The target is an acyl-CoA thioesterase from Variovorax sp., and the binder is a nanobody (VHH).

Target sequence, possibly one domain of the protein: MELVPKVIPMPKDCNVNGDIFGGWVMAHCDMAASVIPVRHARGRMATVAVNEFVFKQPVRLGDILSFYSKLLRIGRTSITVSVEVFAERAIAQGAYIKVTEATFTYVAIDDHGRPRPIPRD

Starting nanobody: QVQLAETGGGLVQPGGARTLSCAASESSIKDYDLGWYRQAPGKPRELVAEILIFGYAVYGDSLKGRFTISRDNAANTVNLQMNNLAPEDTALYYCNALLATEYSSTDYWGQGTQVTVSS

Predicted structure:
């Protein structure tokens, strides 16, 4: 797996108890998951599926998140990757805990938003 | 390796409907992108529809929402519902299965089934 970003949640991203909104985590997963597909699509693409998205542990203010991604498959028009997210907990003395995992599928699209073949070398 | 057999072709009147079915054997289809292609006389083979392993469907440009692809992994089948058929839909229709990995992809093809739309 490849480290794609490392991100620190901010107070605006959480509720009053310091718990980070799941939607924030999902959005960062989508951005992180797109890094590998961009290299293959060589152009525009769109997220078409998010599968097996699992929140394993809460994300808290004070966590440092590391996003890892791996290419799983390249189809005719689609690219599928996995994402795993780890939190470094301030309270747990830098313990590295998996907090989220998911699978993302992107489709390569043309300038009109229509699916297109992924280039092959 | 997967083997594919199409059924459901034949003669149909303009404006009519038809369902093509593709039965897979020797392998489960759950890990394949599946598709329907067609080839009219004197024309290149073109994509009609593709359905990804996660169920997202992709359609060819000229279909205007008249066709619907579906997959049934338990029955090991992929179907194409065709509505409001016109003479330009006359073609040999092929079932396709694509086994894709991070490194390569391999197509498997059926023998095809003829659909003829006559006036």
């Amino acid at each position: 797996m490849e480290l794609v970003p490392k991100v620190i949640p901010m107070p605006k991203d959480c509720n009053v108890n310091g718990d980070i909104f799941g939607g924030w985590v999902m959005a960062h997963c989508d951005m992180a998951a797109s890094v590998i597909p961009v290299r293959h699509a060589r152009g525009r693409m769109a997220t078409v599926a998010v599968n097996e998205f699992v929140f394993k542990q809460p994300v808290r203010l004070g966590d440092i998140l590391s996003f890892y991604s791996k290419l799983l498959r390249i189809g005719r028009t689609s690219i599928t990757v996995s994402v795993e997210v780890f939190a470094e907990r301030a309270i747990a003395q830098g313990a590295y805990i998996k907090v989220t995992e998911a699978t993302f599928t992107y489709v390569a699209i043309d300038d009109h938003g229509r699916p297109r073949p992924i280039p092959r070398d | 390796q997967v083997q594919l057999a199409e059924t459901g072709g034949g003669l149909v009147q303009p404006g009519g409907a038809r369902t093509l079915s593709c039965a897979a054997s020797e392998s489960s289809i759950k890990d394949y992108d599946l598709g329907w292609y067609r080839q009219a006389p004197g024309k290149p083979r073109e994509l009609v529809a593709e359905i990804l392993i996660f169920g997202y469907a992709v359609y060819g440009d000229s279909l205007k929402g008249r066709f619907t692809i579906s997959r049934d992994n338990a029955a090991n089948t992929v179907n194409l519902q065709m509505n409001n058929l016109a003479p330009e839909d006359t073609a040999l229709y092929y079932c396709n299965a694509l086994l894709a990995t991070e490194y390569s992809s391999t197509d498997y093809w059926g023998q095809g089934t003829q659909v003829t739309v006559s006036s």

The site spans strand residues from V48 to V107, the loop from G75 to T77, and loop residues R114, P115 and R120. Numbering is sequential along each chain and follows no antibody scheme. All structures and binding effects here are computed, not measured. Mutations are always in the nanobody, and each trial builds on the working design, the best so far.

Trial 1 is D33G+F54Y+D107T. D33 in CDR1 and D107 in CDR3 form salt bridges with target R73 and R76, respectively, while F54 in CDR2 rests against target N51 and T80. The variant is predicted to bind much more weakly and has no reliable pose. Removing acidic partners from an arginine-rich surface is a plausible cause.

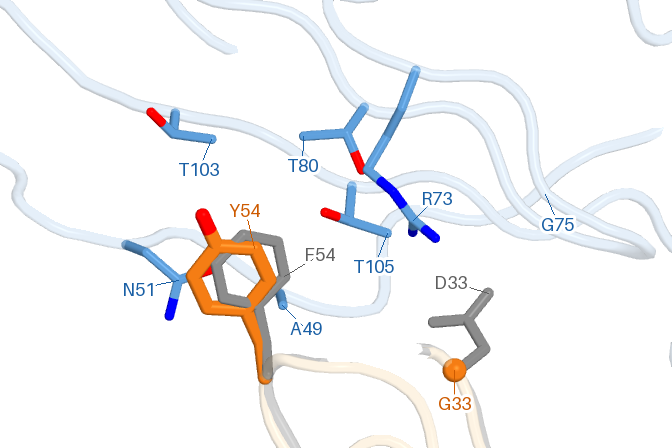
F54Y and D33G are overlaid on the earlier pose near target N51, R73 and T80, with old side chains gray, new ones orange and target residues blue. Only one of the repeated predictions is pictured each time, with dashes for its possible hydrogen bonds; the discussion ignores those that don't recur across predictions.

Trial 2, I53L+Y56R+S105G, changes CDR2 residues I53, which lies against target R73, and Y56, which covers target V48 and V107. S105 in CDR3 hydrogen-bonds to target R120. Predicted binding is weaker. L53 keeps its contact, and R56 meets V48 and bonds to its backbone but leaves V107, while G105 only grazes R120. Lost aromatic packing and the missing serine hydroxyl could both contribute.

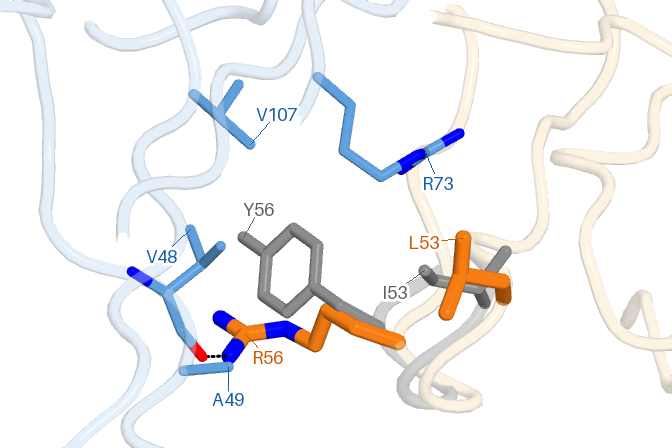
Y56R and I53L are shown with target V48, R73 and V107.

Trial 3 combines D33N+N96D+T101S. D33 pairs with target R73, while in CDR3 N96 brushes target R76 and T101 bonds backbone to backbone with target I74. This design is predicted to bind far more weakly. No dependable pose emerges, perhaps because asparagine keeps the shape of D33 but lacks its charge.

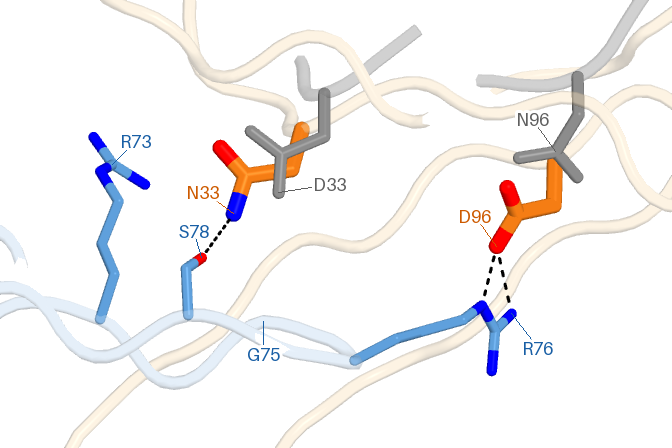
D33N and N96D appear with target R73 and R76.

Trial 4 tests I53P, at the residue lying against target R73. The nanobody is predicted to bind more weakly. Proline scarcely reaches R73, and neighboring F54 comes away from target N51 and T80, suggesting that the constrained backbone reshapes CDR2.

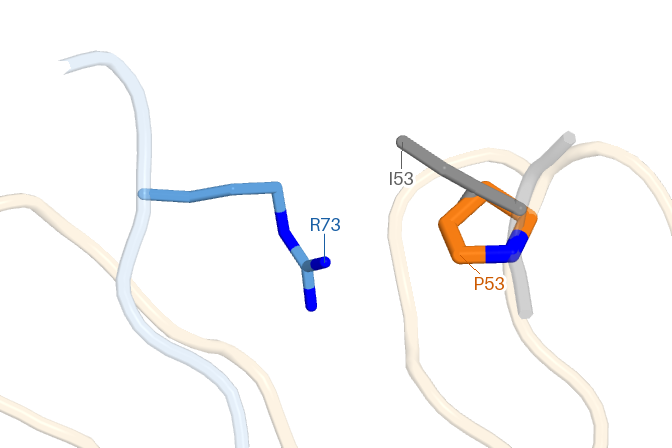
I53P is shown beside target R73.

Trial 5, F54N, replaces the ring resting on target N51 and T80. The result is predicted to bind more tightly and becomes the working design. N54 hydrogen-bonds to target T105, although Y56 loses touch with target V107. A small amide probably suits this patch of asparagine and threonines better than a hydrophobic ring does.

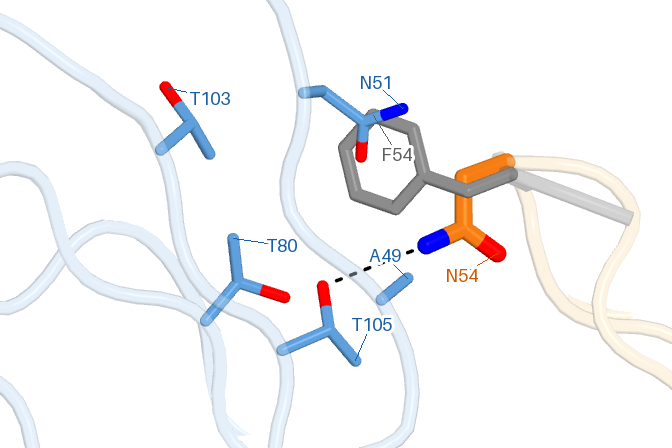
F54N is shown with target N51, T80 and T105.

Trial 6 is V58I+E102Y+S104G. V58 in CDR2 touches target P115. In CDR3, E102 lies against target L71 and bonds backbone to backbone with L72, while S104 has no persistent partner. The prediction is for weaker binding. Yet I58 adds target V107, Y102 keeps the old contacts, G104 grazes target I74 and R120, and nanobody A100 settles against target R73. These contacts do not explain the loss.

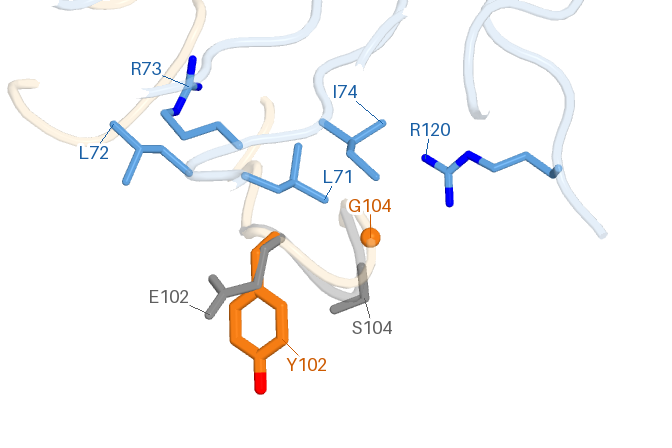
E102Y and S104G appear with target L71, L72, I74 and R120.

Trial 7 alters CDR3 with L98M+T101R+D107G. L98 sits against target G75 and R76, T101 bonds to the backbone of target I74, and D107 pairs with R76. Binding is predicted to be much weaker, and the complex cannot be placed with confidence. Losing an acid while adding an arginine likely works against this positively charged site.

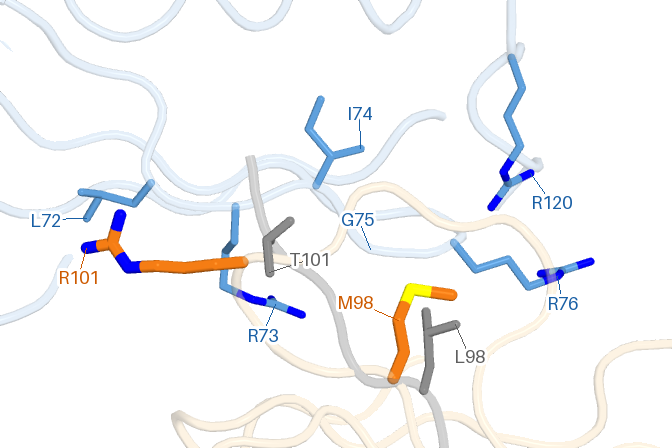
L98M and T101R are shown with target I74, G75 and R76.

Trial 8 makes N54Y+Y56L+E102M. N54 bonds to target T105, Y56 contacts target V48, and E102 runs along target L71 and L72. The variant is predicted to bind far more weakly. L56 and M102 preserve their contacts, whereas Y54 leans on target N51 without the T105 bond. That fits a polar preference at position 54, though the smaller side chain at 56 and the lost charge at 102 may also matter.

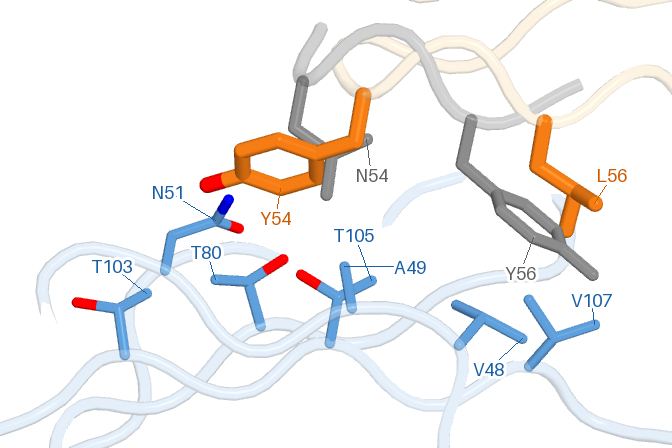
N54Y and Y56L appear with target V48, N51 and T105.

Trial 9 is E50R+E102P+S104T. E50 in CDR2, initially paired with target R76, here hydrogen-bonds to target T77. E102 bonds to the backbone of target L72, and S104 has no regular contact. Predicted binding weakens sharply, leaving no trustworthy pose. R50 may repel R76, and proline lacks the backbone NH that pairing with a strand can require.

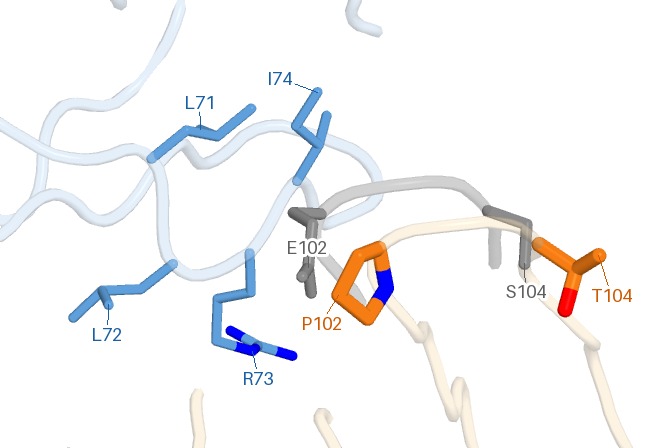
E102P and S104T are overlaid on the earlier pose beside target L71 to I74.

Trial 10, D33S+Y56D+A100V, changes the acid paired with target R73, the ring on target V48, and a CDR3 alanine that skims target R73 to G75. It is predicted to bind much more weakly, with no well-defined pose. The missing salt bridge, a charge beside hydrophobic V48 and crowding at position 100 are all possible causes.

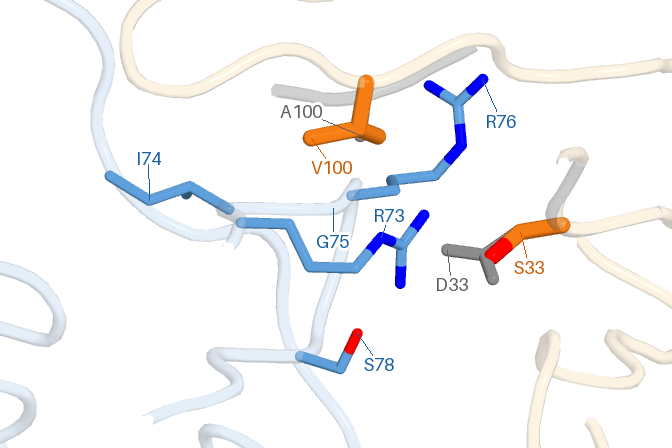
D33S and A100V are overlaid on the earlier pose near target R73 to R76.

Trial 11 tries Y56W alone, at the ring contacting target V48. The mutant is predicted to bind more weakly. W56 still touches only V48, so the larger ring gains no partner here, but the contacts give no clear reason for a loss.

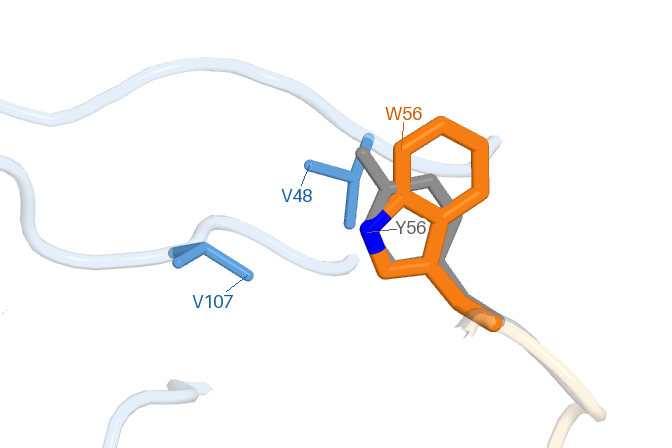
Y56W is shown with target V48 and V107.

Trial 12 is T101S, where the nanobody's backbone bonds to that of target I74. Predicted binding is essentially unchanged, and the working design keeps T101. Serine makes the same main-chain bond, so the threonine methyl seems dispensable.

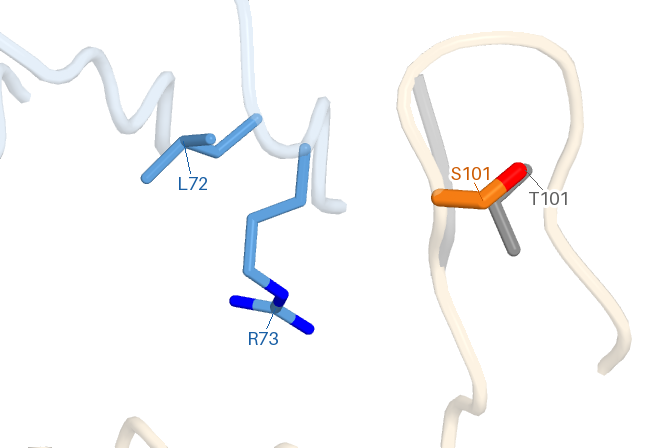
T101S appears beside target L72 and R73.

Trial 13 combines I53Y+V58Y+T101S, at residues touching target R73, P115 and the I74 backbone, respectively. This design is predicted to bind more tightly, and all three mutations enter the working design. Y53 lies against R73, S101 keeps the backbone bond, and Y58 retains P115 while contacting and hydrogen-bonding to target T77. Y56 regains target V107 and A100 meets R73, while E50 gives up T77 and framework Y37 stops resting on target R76. Since T101S alone is neutral, one or both tyrosines probably supply the gain, their flat rings suiting arginine and proline.

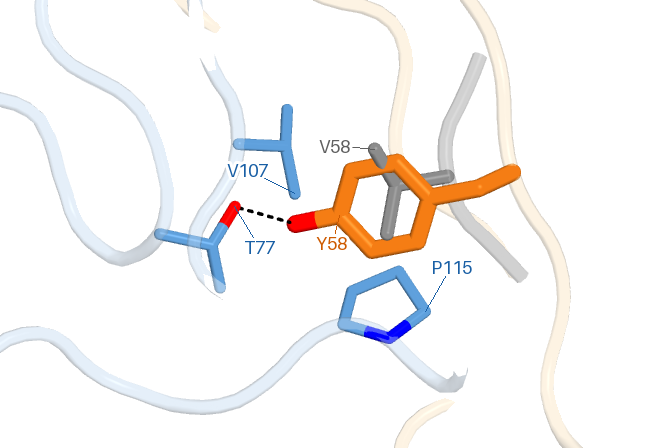
V58Y is shown with target T77, V107 and P115.

Trial 14, Y58T, replaces the tyrosine spanning target T77 and P115. Weaker binding is predicted. T58 touches only P115, and E50 resumes its bond to T77. Threonine has a hydroxyl too, but is apparently too short to reach both residues.

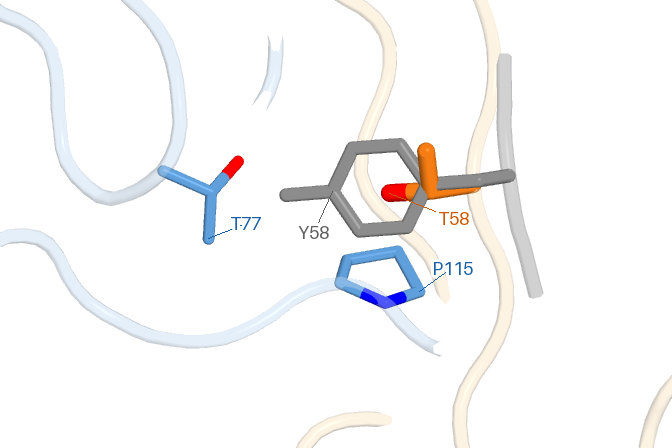
Y58T appears with target T77 and P115.

Trial 15 is D33G+N54F+N96R. D33 pairs with target R73, N54 now bonds to target N51 as well as T105, and N96 bonds to target R76. The variant is predicted to bind far more weakly and finds no convincing pose. Each mutation removes a polar partner, and R96 would likely bring positive charge close to R76.

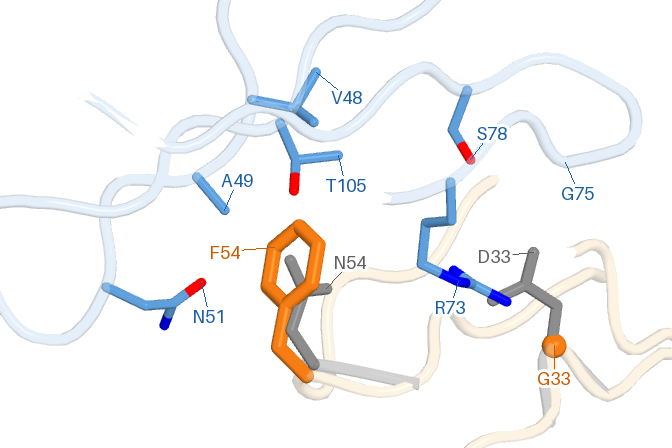
N54F and D33G are overlaid on the earlier pose near target N51, R73 and T105.

Trial 16 makes Y53V+S104K+S105F. Y53 lies on target R73, S104 brushes target I74 and R120, and S105 bonds to R120. The design is predicted to bind more weakly. V53 hardly reaches R73, K104 only grazes I74, and F105 trades the hydrogen bond for packing against target G75, R76 and R120. N54 also loses target N51, and L98 leaves G75. Reduced cover over R73 and the added positive charge may outweigh the new packing.

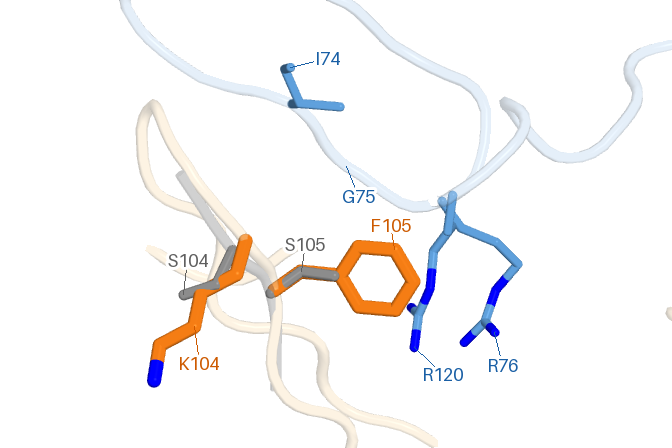
S105F and S104K are shown with target I74, G75, R76 and R120.

Trial 17 is Y56W+N96D+S104G. Y56 covers target V48 and V107, N96 hydrogen-bonds to target R76, and S104 skims target I74 and R120. Together they are predicted to bind more tightly, and all join the working design. W56 extends to target P115, D96 forms a salt bridge with R76, and G104 just brushes I74. Each mutation appeared earlier in a design predicted to be weaker, so the gain cannot be assigned. The salt bridge may drive it, or tryptophan may fit better now that Y58 is present.

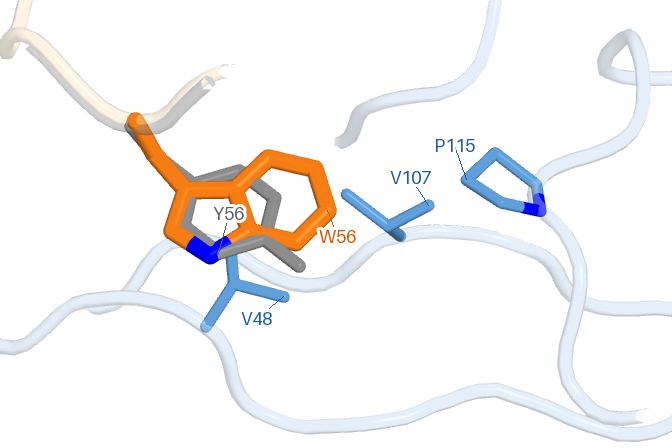
Y56W appears with target V48, V107 and P115.

Trial 18 combines Y58F+S101E+S105N. Y58 bonds to target T77 and rests on T77 and P115, S101 bonds to the backbone of target I74, and S105 lightly touches I74 and R120. Predicted binding is much weaker. F58 keeps the packing without the hydrogen bond, E101 keeps the backbone bond, and N105 adds a bond to the I74 backbone. Elsewhere, E50 loses its salt bridge with target R76, and W56 leaves P115. The missing hydroxyl and these indirect losses are plausible causes, though no mutation is isolated.

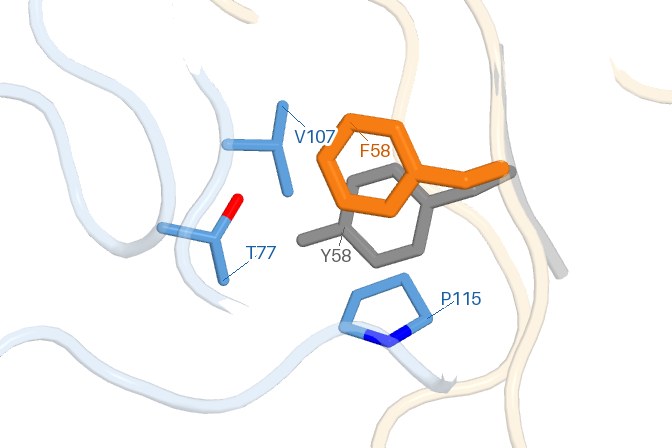
Y58F is shown with target T77, V107 and P115.

The best design overall comes from trial 17 and carries I53Y+F54N+Y56W+V58Y+N96D+T101S+S104G. It is predicted to bind much more tightly than the starting nanobody, with a confidently modelled interface.

Final sequence: QVQLAETGGGLVQPGGARTLSCAASESSIKDYDLGWYRQAPGKPRELVAEILYNGWAYYGDSLKGRFTISRDNAANTVNLQMNNLAPEDTALYYCDALLASEYGSTDYWGQGTQVTVSS

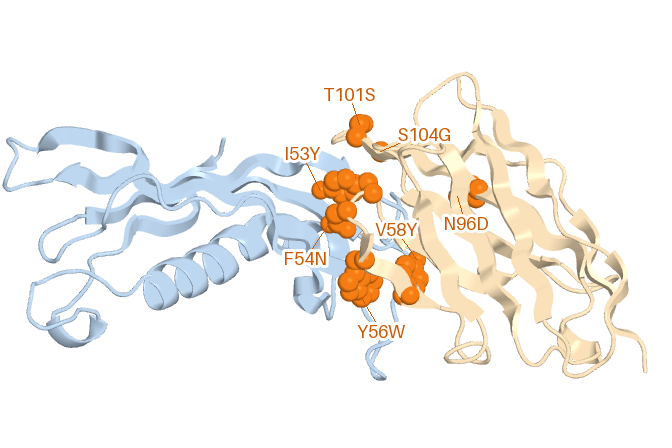
The whole final complex has the target in pale blue and the nanobody in pale orange, with side chains that differ from the start as orange spheres.

Against this target, the predictions favor acidic side chains facing the arginines: nanobody D33 at target R73, nanobody E50, D96 and D107 at R76, and framework D61 at R114. Nanobody Y37 also hydrogen-bonds to R76. Every variant replacing D33 or D107 loses its pose, although each carries other mutations too.

In CDR2, the predictions favor a large side chain such as tyrosine at 53 over target R73, and a small polar asparagine at 54 for target N51 and T105. They also favor an aromatic at 56 across target V48, V107 and P115, and tyrosine at 58 reaching T77 and P115. Tryptophan at 56 is supported only in combination. Nanobody L52, never varied, rests on target S78.

In CDR3, the favored arrangement keeps L98 against target G75 and R76, a small A100 beside R73, and the backbones of 101 and 102 bonded to I74 and L72. Serine or threonine serves equally at 101. The predictions argue against removing the acids, adding positive charge near the arginines, putting proline at 53 or 102, and returning a ring to 54. Extra contacts alone do not ensure tighter predicted binding.